# Varying a nanobody against a Lichenicoccus roseus monooxygenase

Target, antibiotic biosynthesis monooxygenase from Lichenicoccus roseus: MLEVAVEHKAEFLEMCRLDSVGSTTSEPGCRQFDLLTSDEAPDEVVLFEVYDDKSAFDHHLTTPHYKTFAAAVERLGVKERRVRFLNRHNL

Starting binder, a 117-residue nanobody: QVQLQESGGGLVQAGGSLRLSCAASGSDFEFNTMGWYRQAPGKQRELVAVILDKLILYADSVKGRFTISRDNAKNTVYLQMDSLRPEDTAVYYCNALEFDEPIKEYWGQGTQVTVSS

A model of the two together, with the target as the first chain:
Amino acid sequence: MLEVAVEHKAEFLEMCRLDSVGSTTSEPGCRQFDLLTSDEAPDEVVLFEVYDDKSAFDHHLTTPHYKTFAAAVERLGVKERRVRFLNRHNL
Amino acid sequence: QVQLQESGGGLVQAGGSLRLSCAASGSDFEFNTMGWYRQAPGKQRELVAVILDKLILYADSVKGRFTISRDNAKNTVYLQMDSLRPEDTAVYYCNALEFDEPIKEYWGQGTQVTVSS
């Protein structure tokens, strides 16, 4: 779960979309990459990402689209509030 | 040091076209991501377009009207702006990323685009 100032949210969502499109089109190990927001918490953005395994996730962190996204996180003052690594049991 | 220089801005009538260029100078390194941002008076800077290899992203407000392209041999990024509207009036900034640790981000000085009705 990520926190971004509301005035930066539109740009941040576009950078999330770039990371999502890059991941789903060029990373065989990325199965799903969803961008989620909440009307009740307008400064929050949630990225829901599904990878084949830890190695696939580690590879994602080396990609140009991730690095472009990471630069936007820094520039926009985005705060990483919560990260959870979950196992999916309903494939 | 690395400098980004925009050119091609100016005054144009609504419905007209402009082509912006941004050339990198001052170093022999290769940029990994380049893009265009704009800032209208009294507004925050907003994304216009980003190009990363084959991946291109446009802001919704410019889709179908603007085209970003890149000449890697010249370290130059272009923005073809067609069907210009008065709301496109802004200073347009070139942006480039170098994937180092930390990631290095470079900005140009800006070029004014003014669209009159």
């Amino acid at each position: 779960m990520l926190e971004v100032a509301v005035e930066h949210k539109a740009e941040f969502l576009e950078m999330c979309r770039l990371d999502s499109v890059g991941s789903t089109t060029s990373e065989p190990g990325c199965r799903q990459f969803d961008l989620l927001t909440s009307d009740e918490a307008p400064d929050e953005v949630v990225l829901f990402e599904v990878y084949d395994d830890k190695s696939a996730f580690d590879h994602h962190l080396t990609t140009p689209h991730y690095k472009t996204f990471a630069a936007a996180v820094e520039r926009l003052g985005v705060k990483e509030r919560r990260v959870r690594f979950l196992n999916r049991h309903n494939l | 040091q690395v400098q980004l220089q925009e050119s091609g801005g100016g005054l144009v009538q609504a419905g007209g076209s402009l082509r912006l260029s941004c050339a990198a100078s001052g170093s022999d390194f290769e940029f990994n991501t380049m893009g265009w941002y704009r800032q209208a008076p009294g507004k925050q800077r907003e994304l216009v377009a980003v190009i990363l290899d084959k991946l291109i992203l446009y802001a919704d407000s410019v889709k179908g009207r603007f085209t970003i392209s890149r000449d890697n041999a010249k370290n130059t990024v272009y923005l073809q702006m067609d069907s210009l509207r008065p709301e496109d009036t802004a200073v347009y900034y070139c942006n480039a990323l170098e994937f180092d640790e930390p990631i290095k981000e470079y900005w140009g000085q800006g070029t004014q685009v003014t669209v009159s009705s």

The site is mostly helical. One stretch of the target presents Glu11, Glu14, Met15, Arg17 and Leu18, and another presents Pro64, His65, Lys67, Thr68, Ala71 and Arg75. The nanobody meets them with its three CDR loops and part of its framework. Numbering is sequential along each chain and follows no antibody scheme.

All structures and outcomes here come from computer prediction, and none has been measured.

## 1. Leu57 to Tyr

Binder Leu57, in CDR2, rests against target Glu14, Arg17 and Leu18. With Tyr there, predicted binding shows a gain over the starting design. Tyr stays against Arg17 and Leu18 and hydrogen bonds to Glu14, so a ring with a polar tip probably suits this mixed surface. The change is kept.

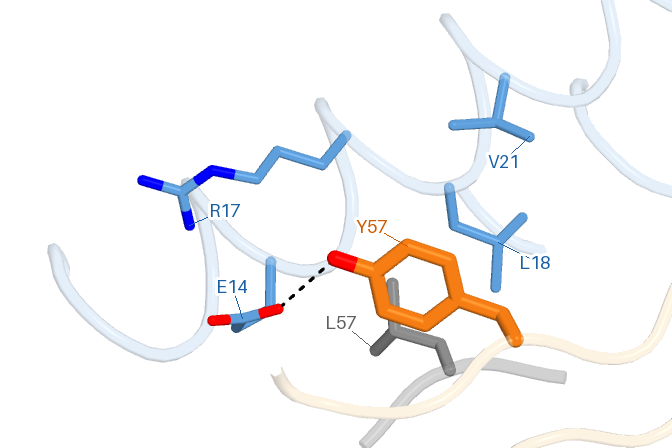
Leu57 to Tyr beside target Glu14, Arg17 and Leu18, with the old side chain gray, the new one orange and target residues blue. Here and below, any dashes link polar atoms that lie close in one sampled model; the discussion ignores those that don't recur across predictions.

## 2. Tyr57 to Lys and Phe99 to Thr

Binder Tyr57 hydrogen bonds to target Glu14, while Phe99, in CDR3, touches target Pro64 and Lys67. Calculations indicate that the two changes together disfavor the complex. Lys loses the Glu14 bond, and Thr leaves Pro64 while making a backbone hydrogen bond with Lys67. Either could be responsible, and both are dropped.

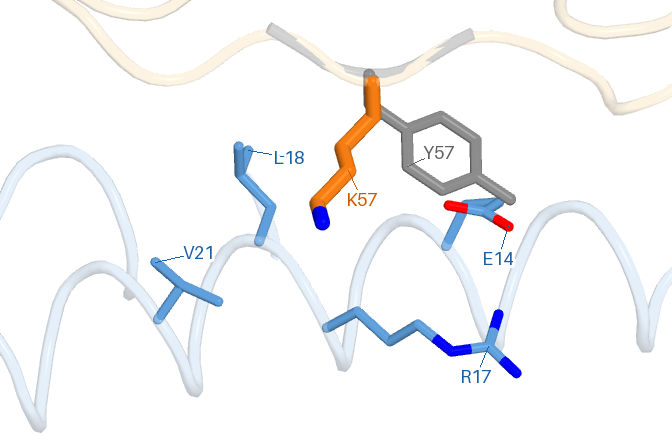
Tyr57 to Lys near target Glu14, Arg17 and Leu18, with the old binder laid onto the new pose.

## 3. Phe99 to Ile

Binder Phe99, lying against target Pro64 and Lys67, now changes alone. The Ile variant looks like a worse binder in the model than the best design so far. Ile keeps both neighbors and adds a backbone hydrogen bond with Lys67, so the contacts do not explain the loss. A broad ring may simply fit better.

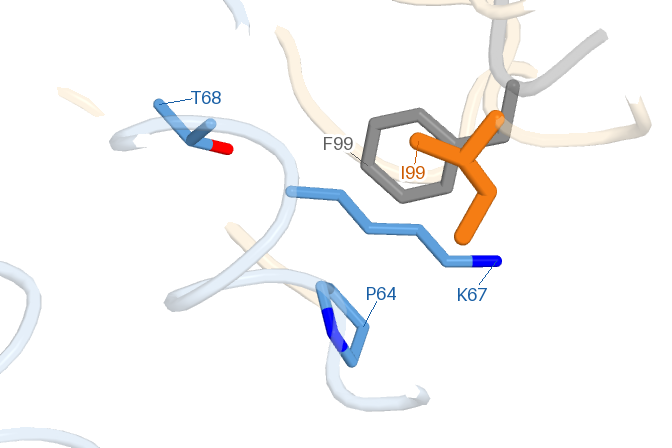
Phe99 to Ile near target Pro64, Lys67 and Thr68.

## 4. Leu97 to Gln

Binder Leu97, in CDR3, sits against target Thr68 and Ala71. Gln is predicted to weaken binding. It hydrogen bonds to Thr68 but loses Ala71, and a long polar side chain may fit poorly here.

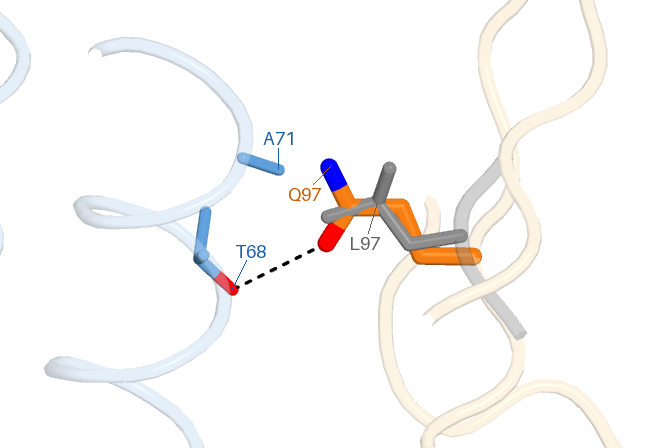
Leu97 to Gln beside target Thr68 and Ala71.

## 5. Leu97 to Tyr

The same binder leucine, beside target Thr68 and Ala71, becomes aromatic. The computed result is a loss in binding relative to the best design so far. Tyr touches both residues, but binder Leu55 loses contact with target Leu18, suggesting that the extra bulk shifts the fit.

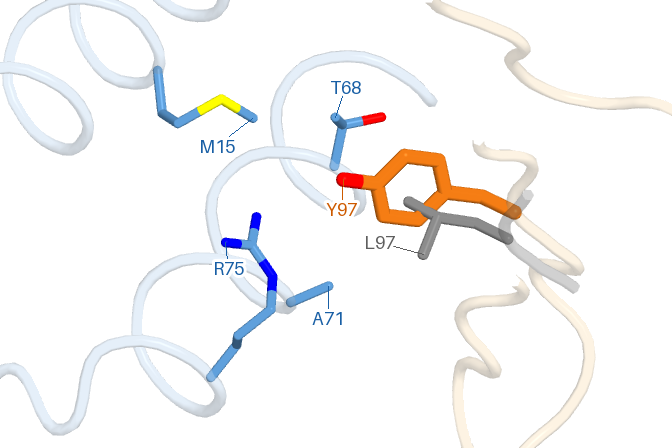
Leu97 to Tyr among target Met15, Thr68, Ala71 and Arg75.

## 6. Thr33 to Asn

Binder Thr33, in CDR1, hydrogen bonds to target Thr68. Calculations indicate that Asn disfavors the complex. It makes a hydrogen bond to the same residue, so the contacts leave this result unexplained.

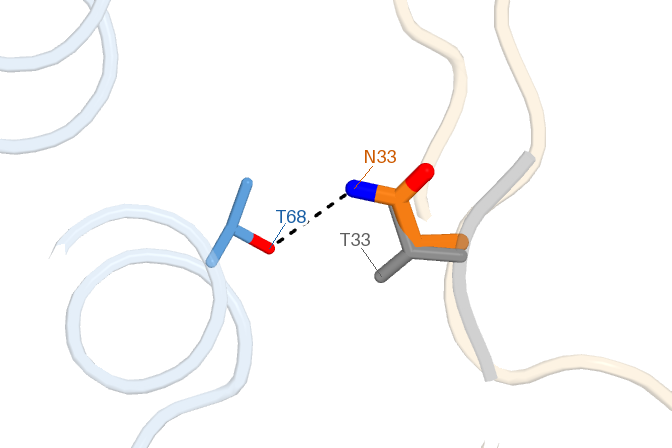
Thr33 to Asn beside target Thr68.

## 7. Ala59 to Val

Binder Ala59, in CDR2, only grazes target Glu14. The Val variant is expected to bind better than the best design so far. Val makes fuller contact with Glu14, probably filling space that alanine's methyl leaves open. It joins Tyr57 in the design.

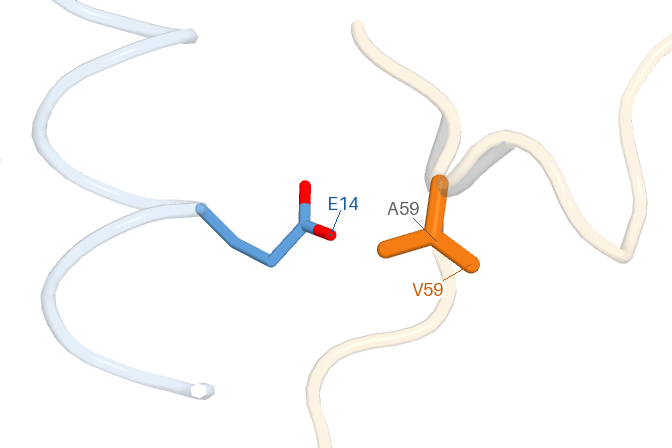
Ala59 to Val beside target Glu14.

## 8. Leu97 to Tyr, with Val59 present

Binder Leu97 still contacts target Thr68 and Ala71. On this background, Tyr is predicted to weaken binding greatly. It retains both neighbors, so lost contacts are not the explanation, though crowding by the ring remains plausible.

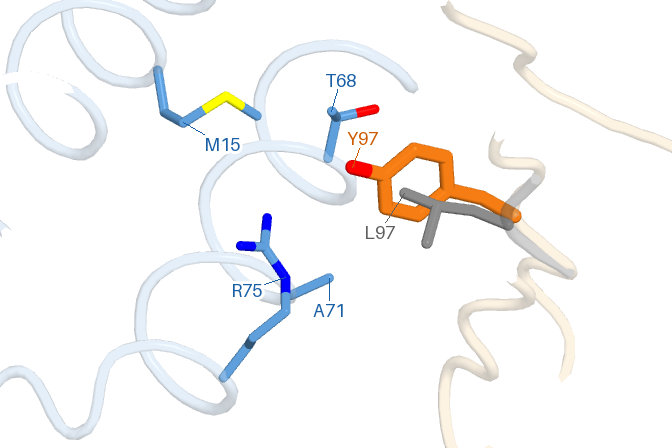
Leu97 to Tyr near target Met15, Thr68, Ala71 and Arg75.

## 9. Leu52 to Ser

Binder Leu52, in CDR2, touches target Leu18, Pro64 and His65, spanning both stretches of the site. Ser gives a large loss in predicted binding. It only brushes Pro64, and probably leaves a gap where leucine buried nonpolar surface.

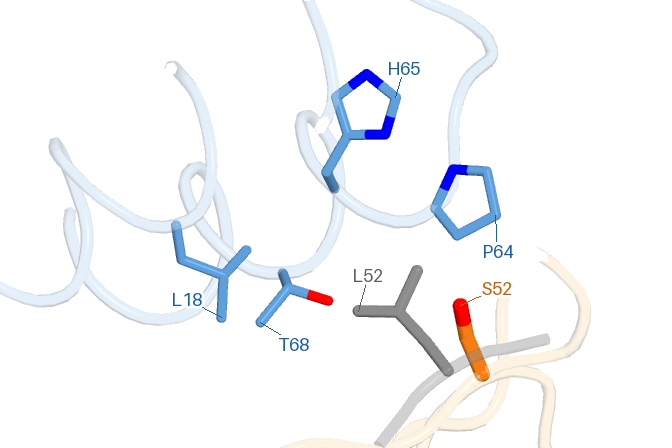
Leu52 to Ser among target Leu18, Pro64, His65 and Thr68.

## 10. Thr33 to His and Leu97 to Ser

Binder Thr33 hydrogen bonds to target Thr68, and Leu97 touches Thr68 and Ala71. Calculations indicate that the pair is roughly neutral toward complex formation. His keeps the bond, while Ser has no lasting contact and binder Phe99 leaves Pro64 and Lys67. Binder Asn32 gains hydrogen bonds to Thr68 and the Pro64 backbone, which may compensate. Neither change is kept.

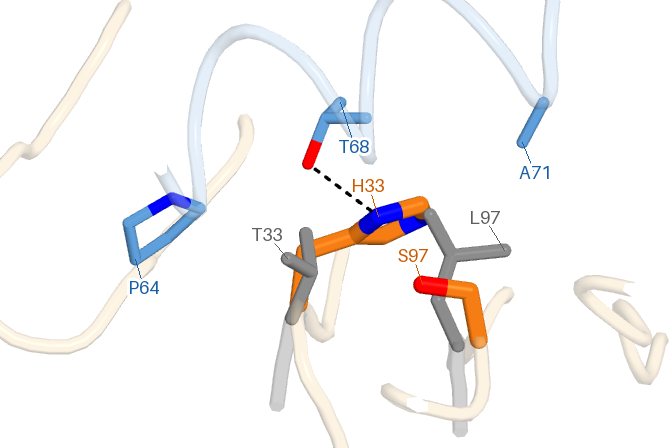
Thr33 to His and Leu97 to Ser near target Pro64, Thr68 and Ala71.

## 11. Tyr57 to Phe

This change removes the hydroxyl through which binder Tyr57 bonds to target Glu14. In the model, the variant looks like a worse binder than the best design so far. Phe still touches Glu14, Arg17 and Leu18, so the missing hydrogen bond is the likely cause.

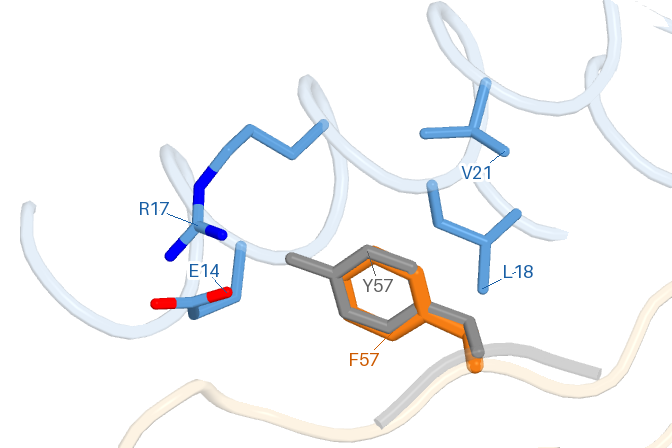
Tyr57 to Phe beside target Glu14, Arg17 and Leu18.

## 12. Lys54 to Asp and Glu105 to Trp

Binder Lys54, in CDR2, has no consistent target contact, while Glu105, in CDR3, forms a salt bridge with target Arg75. Together the changes are predicted to strengthen binding.

Asp touches Pro64 and hydrogen bonds to His65. Trp lies across Ala71, Ala72 and Arg75 and hydrogen bonds to the Ala71 backbone. Small alanines leave a helix surface open to a large ring, which may repay the lost salt bridge, but this variant cannot divide the credit. Both are kept.

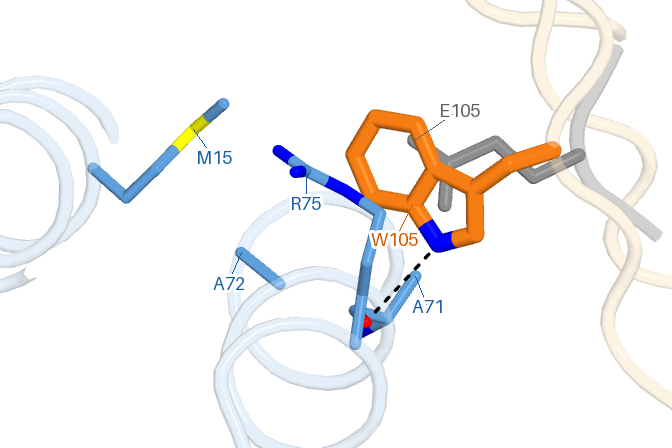
Glu105 to Trp among target Met15, Ala71, Ala72 and Arg75.

## 13. Tyr57 to His and Phe99 to Asp

Binder Tyr57 contacts target Glu14, Arg17 and Leu18, and Phe99 now rests on target Lys67 and Thr68. The pair gives a large loss in computed binding. His preserves the Glu14 bond but loses Arg17, and Asp scarcely reaches Lys67. Reduced packing at both positions may contribute.

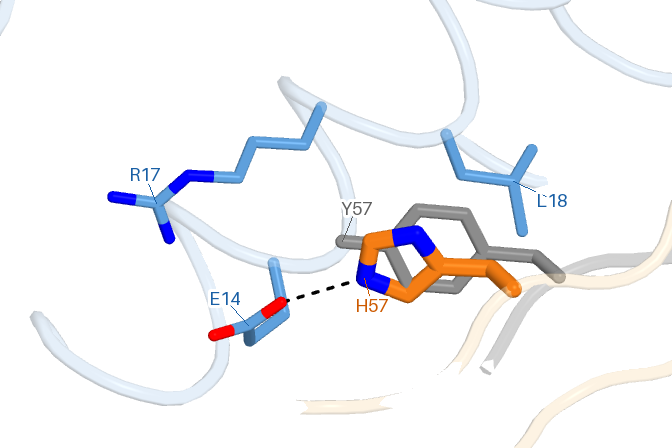
Tyr57 to His beside target Glu14, Arg17 and Leu18.

## 14. Asn32 to Glu and Leu97 to Ile

Binder Asn32, in CDR1, makes no persistent contact in the best design so far, and Leu97 touches target Thr68 and Ala71. Calculations indicate that the two changes favor the complex. Glu forms a salt bridge with Lys67, Ile touches only Ala71, and binder Ile103 gains contact with Glu74. The charge pair is a plausible contributor, though neither change is tested alone. Both are kept.

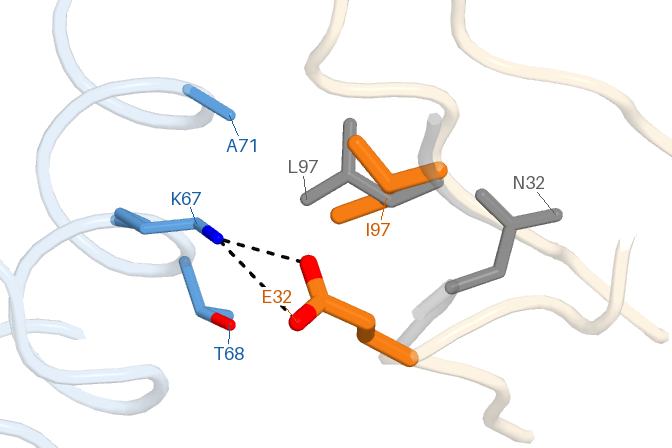
Leu97 to Ile and Asn32 to Glu near target Lys67, Thr68 and Ala71.

## 15. Phe99 to Asp

Binder Phe99 now covers target Lys67, Thr68 and Ala71. The Asp variant is expected to bind worse than the best design so far. Asp hardly meets Lys67, and the salt bridge from binder Glu32 disappears. Despite the nearby positive charge, this position seems to prefer a broad nonpolar face.

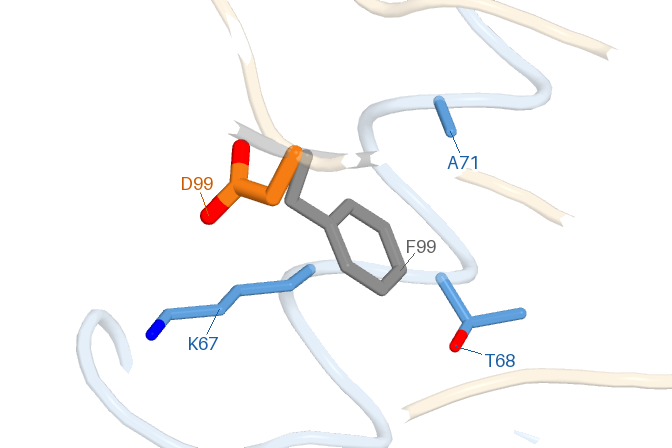
Phe99 to Asp near target Lys67, Thr68 and Ala71.

## 16. Asp54 to Gly

Binder Asp54 touches target Pro64 and hydrogen bonds to His65. Gly leaves predicted binding about as it is. It loses both contacts, while binder Glu32 picks up Pro64. The Asp contacts therefore seem dispensable, and the gain in variant 12 may come from Trp105 or from removing Lys54. Asp stays.

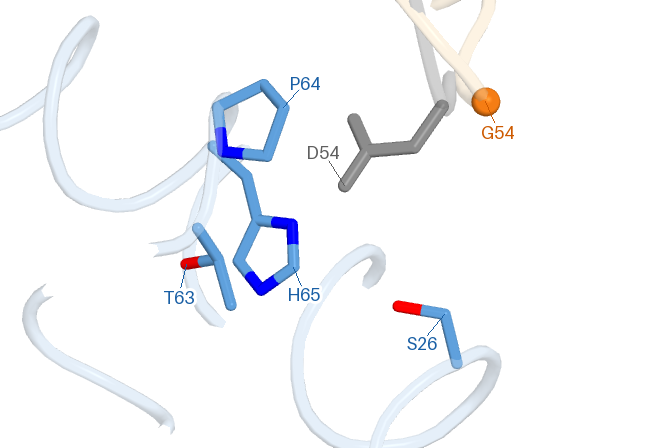
Asp54 to Gly near target Thr63, Pro64 and His65.

## 17. Tyr57 to Val

Binder Tyr57 bonds to target Glu14 and lies along Arg17 and Leu18. With Val, the result is a large loss in modelled binding. Val touches Glu14 and Leu18, but the hydrogen bond and Arg17 contact are gone, as is the distant salt bridge between binder Glu32 and Lys67. It is probably too short to fill tyrosine's role.

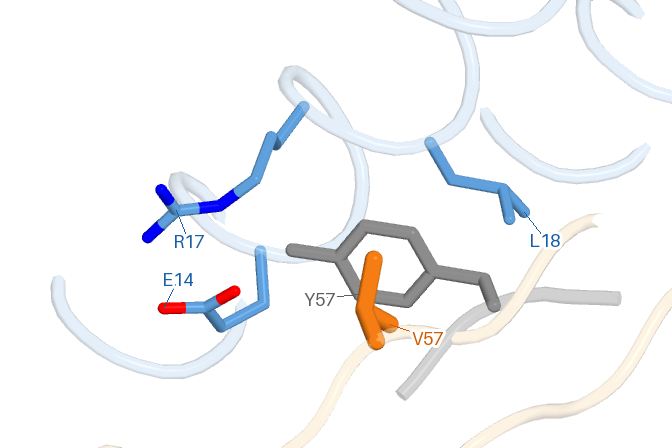
Tyr57 to Val beside target Glu14, Arg17 and Leu18.

## 18. Ile103 to Leu

Binder Ile103, in CDR3, contacts target Ala71 and Glu74. Calculations indicate that Leu is about neutral toward complex formation. It touches the same residues, suggesting that either branching pattern fits. Ile stays.

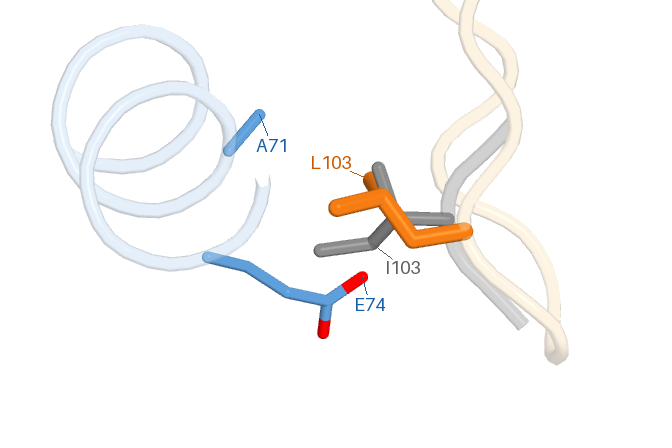
Ile103 to Leu beside target Ala71 and Glu74.

## The final design

The best design overall is variant 14, which carries Glu32, Asp54, Tyr57, Val59, Ile97 and Trp105. It is predicted to bind far better than the starting nanobody, and its interface is modelled with confidence.

Final sequence: QVQLQESGGGLVQAGGSLRLSCAASGSDFEFETMGWYRQAPGKQRELVAVILDDLIYYVDSVKGRFTISRDNAKNTVYLQMDSLRPEDTAVYYCNAIEFDEPIKWYWGQGTQVTVSS

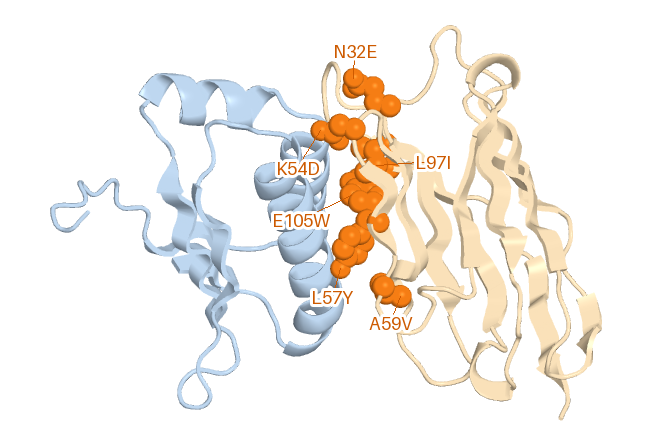
The whole final complex, with the target pale blue, the binder pale orange and side chains that differ from the start as orange spheres.

## What this target wants from a binder

Around target Glu14, Arg17 and Leu18, the predictions favor Tyr at binder position 57, which offers both a ring and a hydrogen bond, with Val at 59 adding contact to Glu14. They favor Leu at 52 to connect Leu18 with Pro64 and His65, and Phe at 99 over Lys67, Thr68 and Ala71. Thr at 33 is preferred to Asn beside Thr68.

Trp at 105, against Ala71, Ala72 and Arg75, is favored as part of a paired change. So are Glu at 32, facing Lys67, and Ile at 97, beside Ala71. Position 54 accepts Asp or Gly, and 103 accepts Ile or Leu.

The predictions argue against shrinking Leu52 to Ser, giving up the ring at 99 or the ring or hydroxyl at 57, and putting Gln or Tyr at 97. A new hydrogen bond does not by itself improve predicted binding here, and the side chain's fit appears to matter at least as much.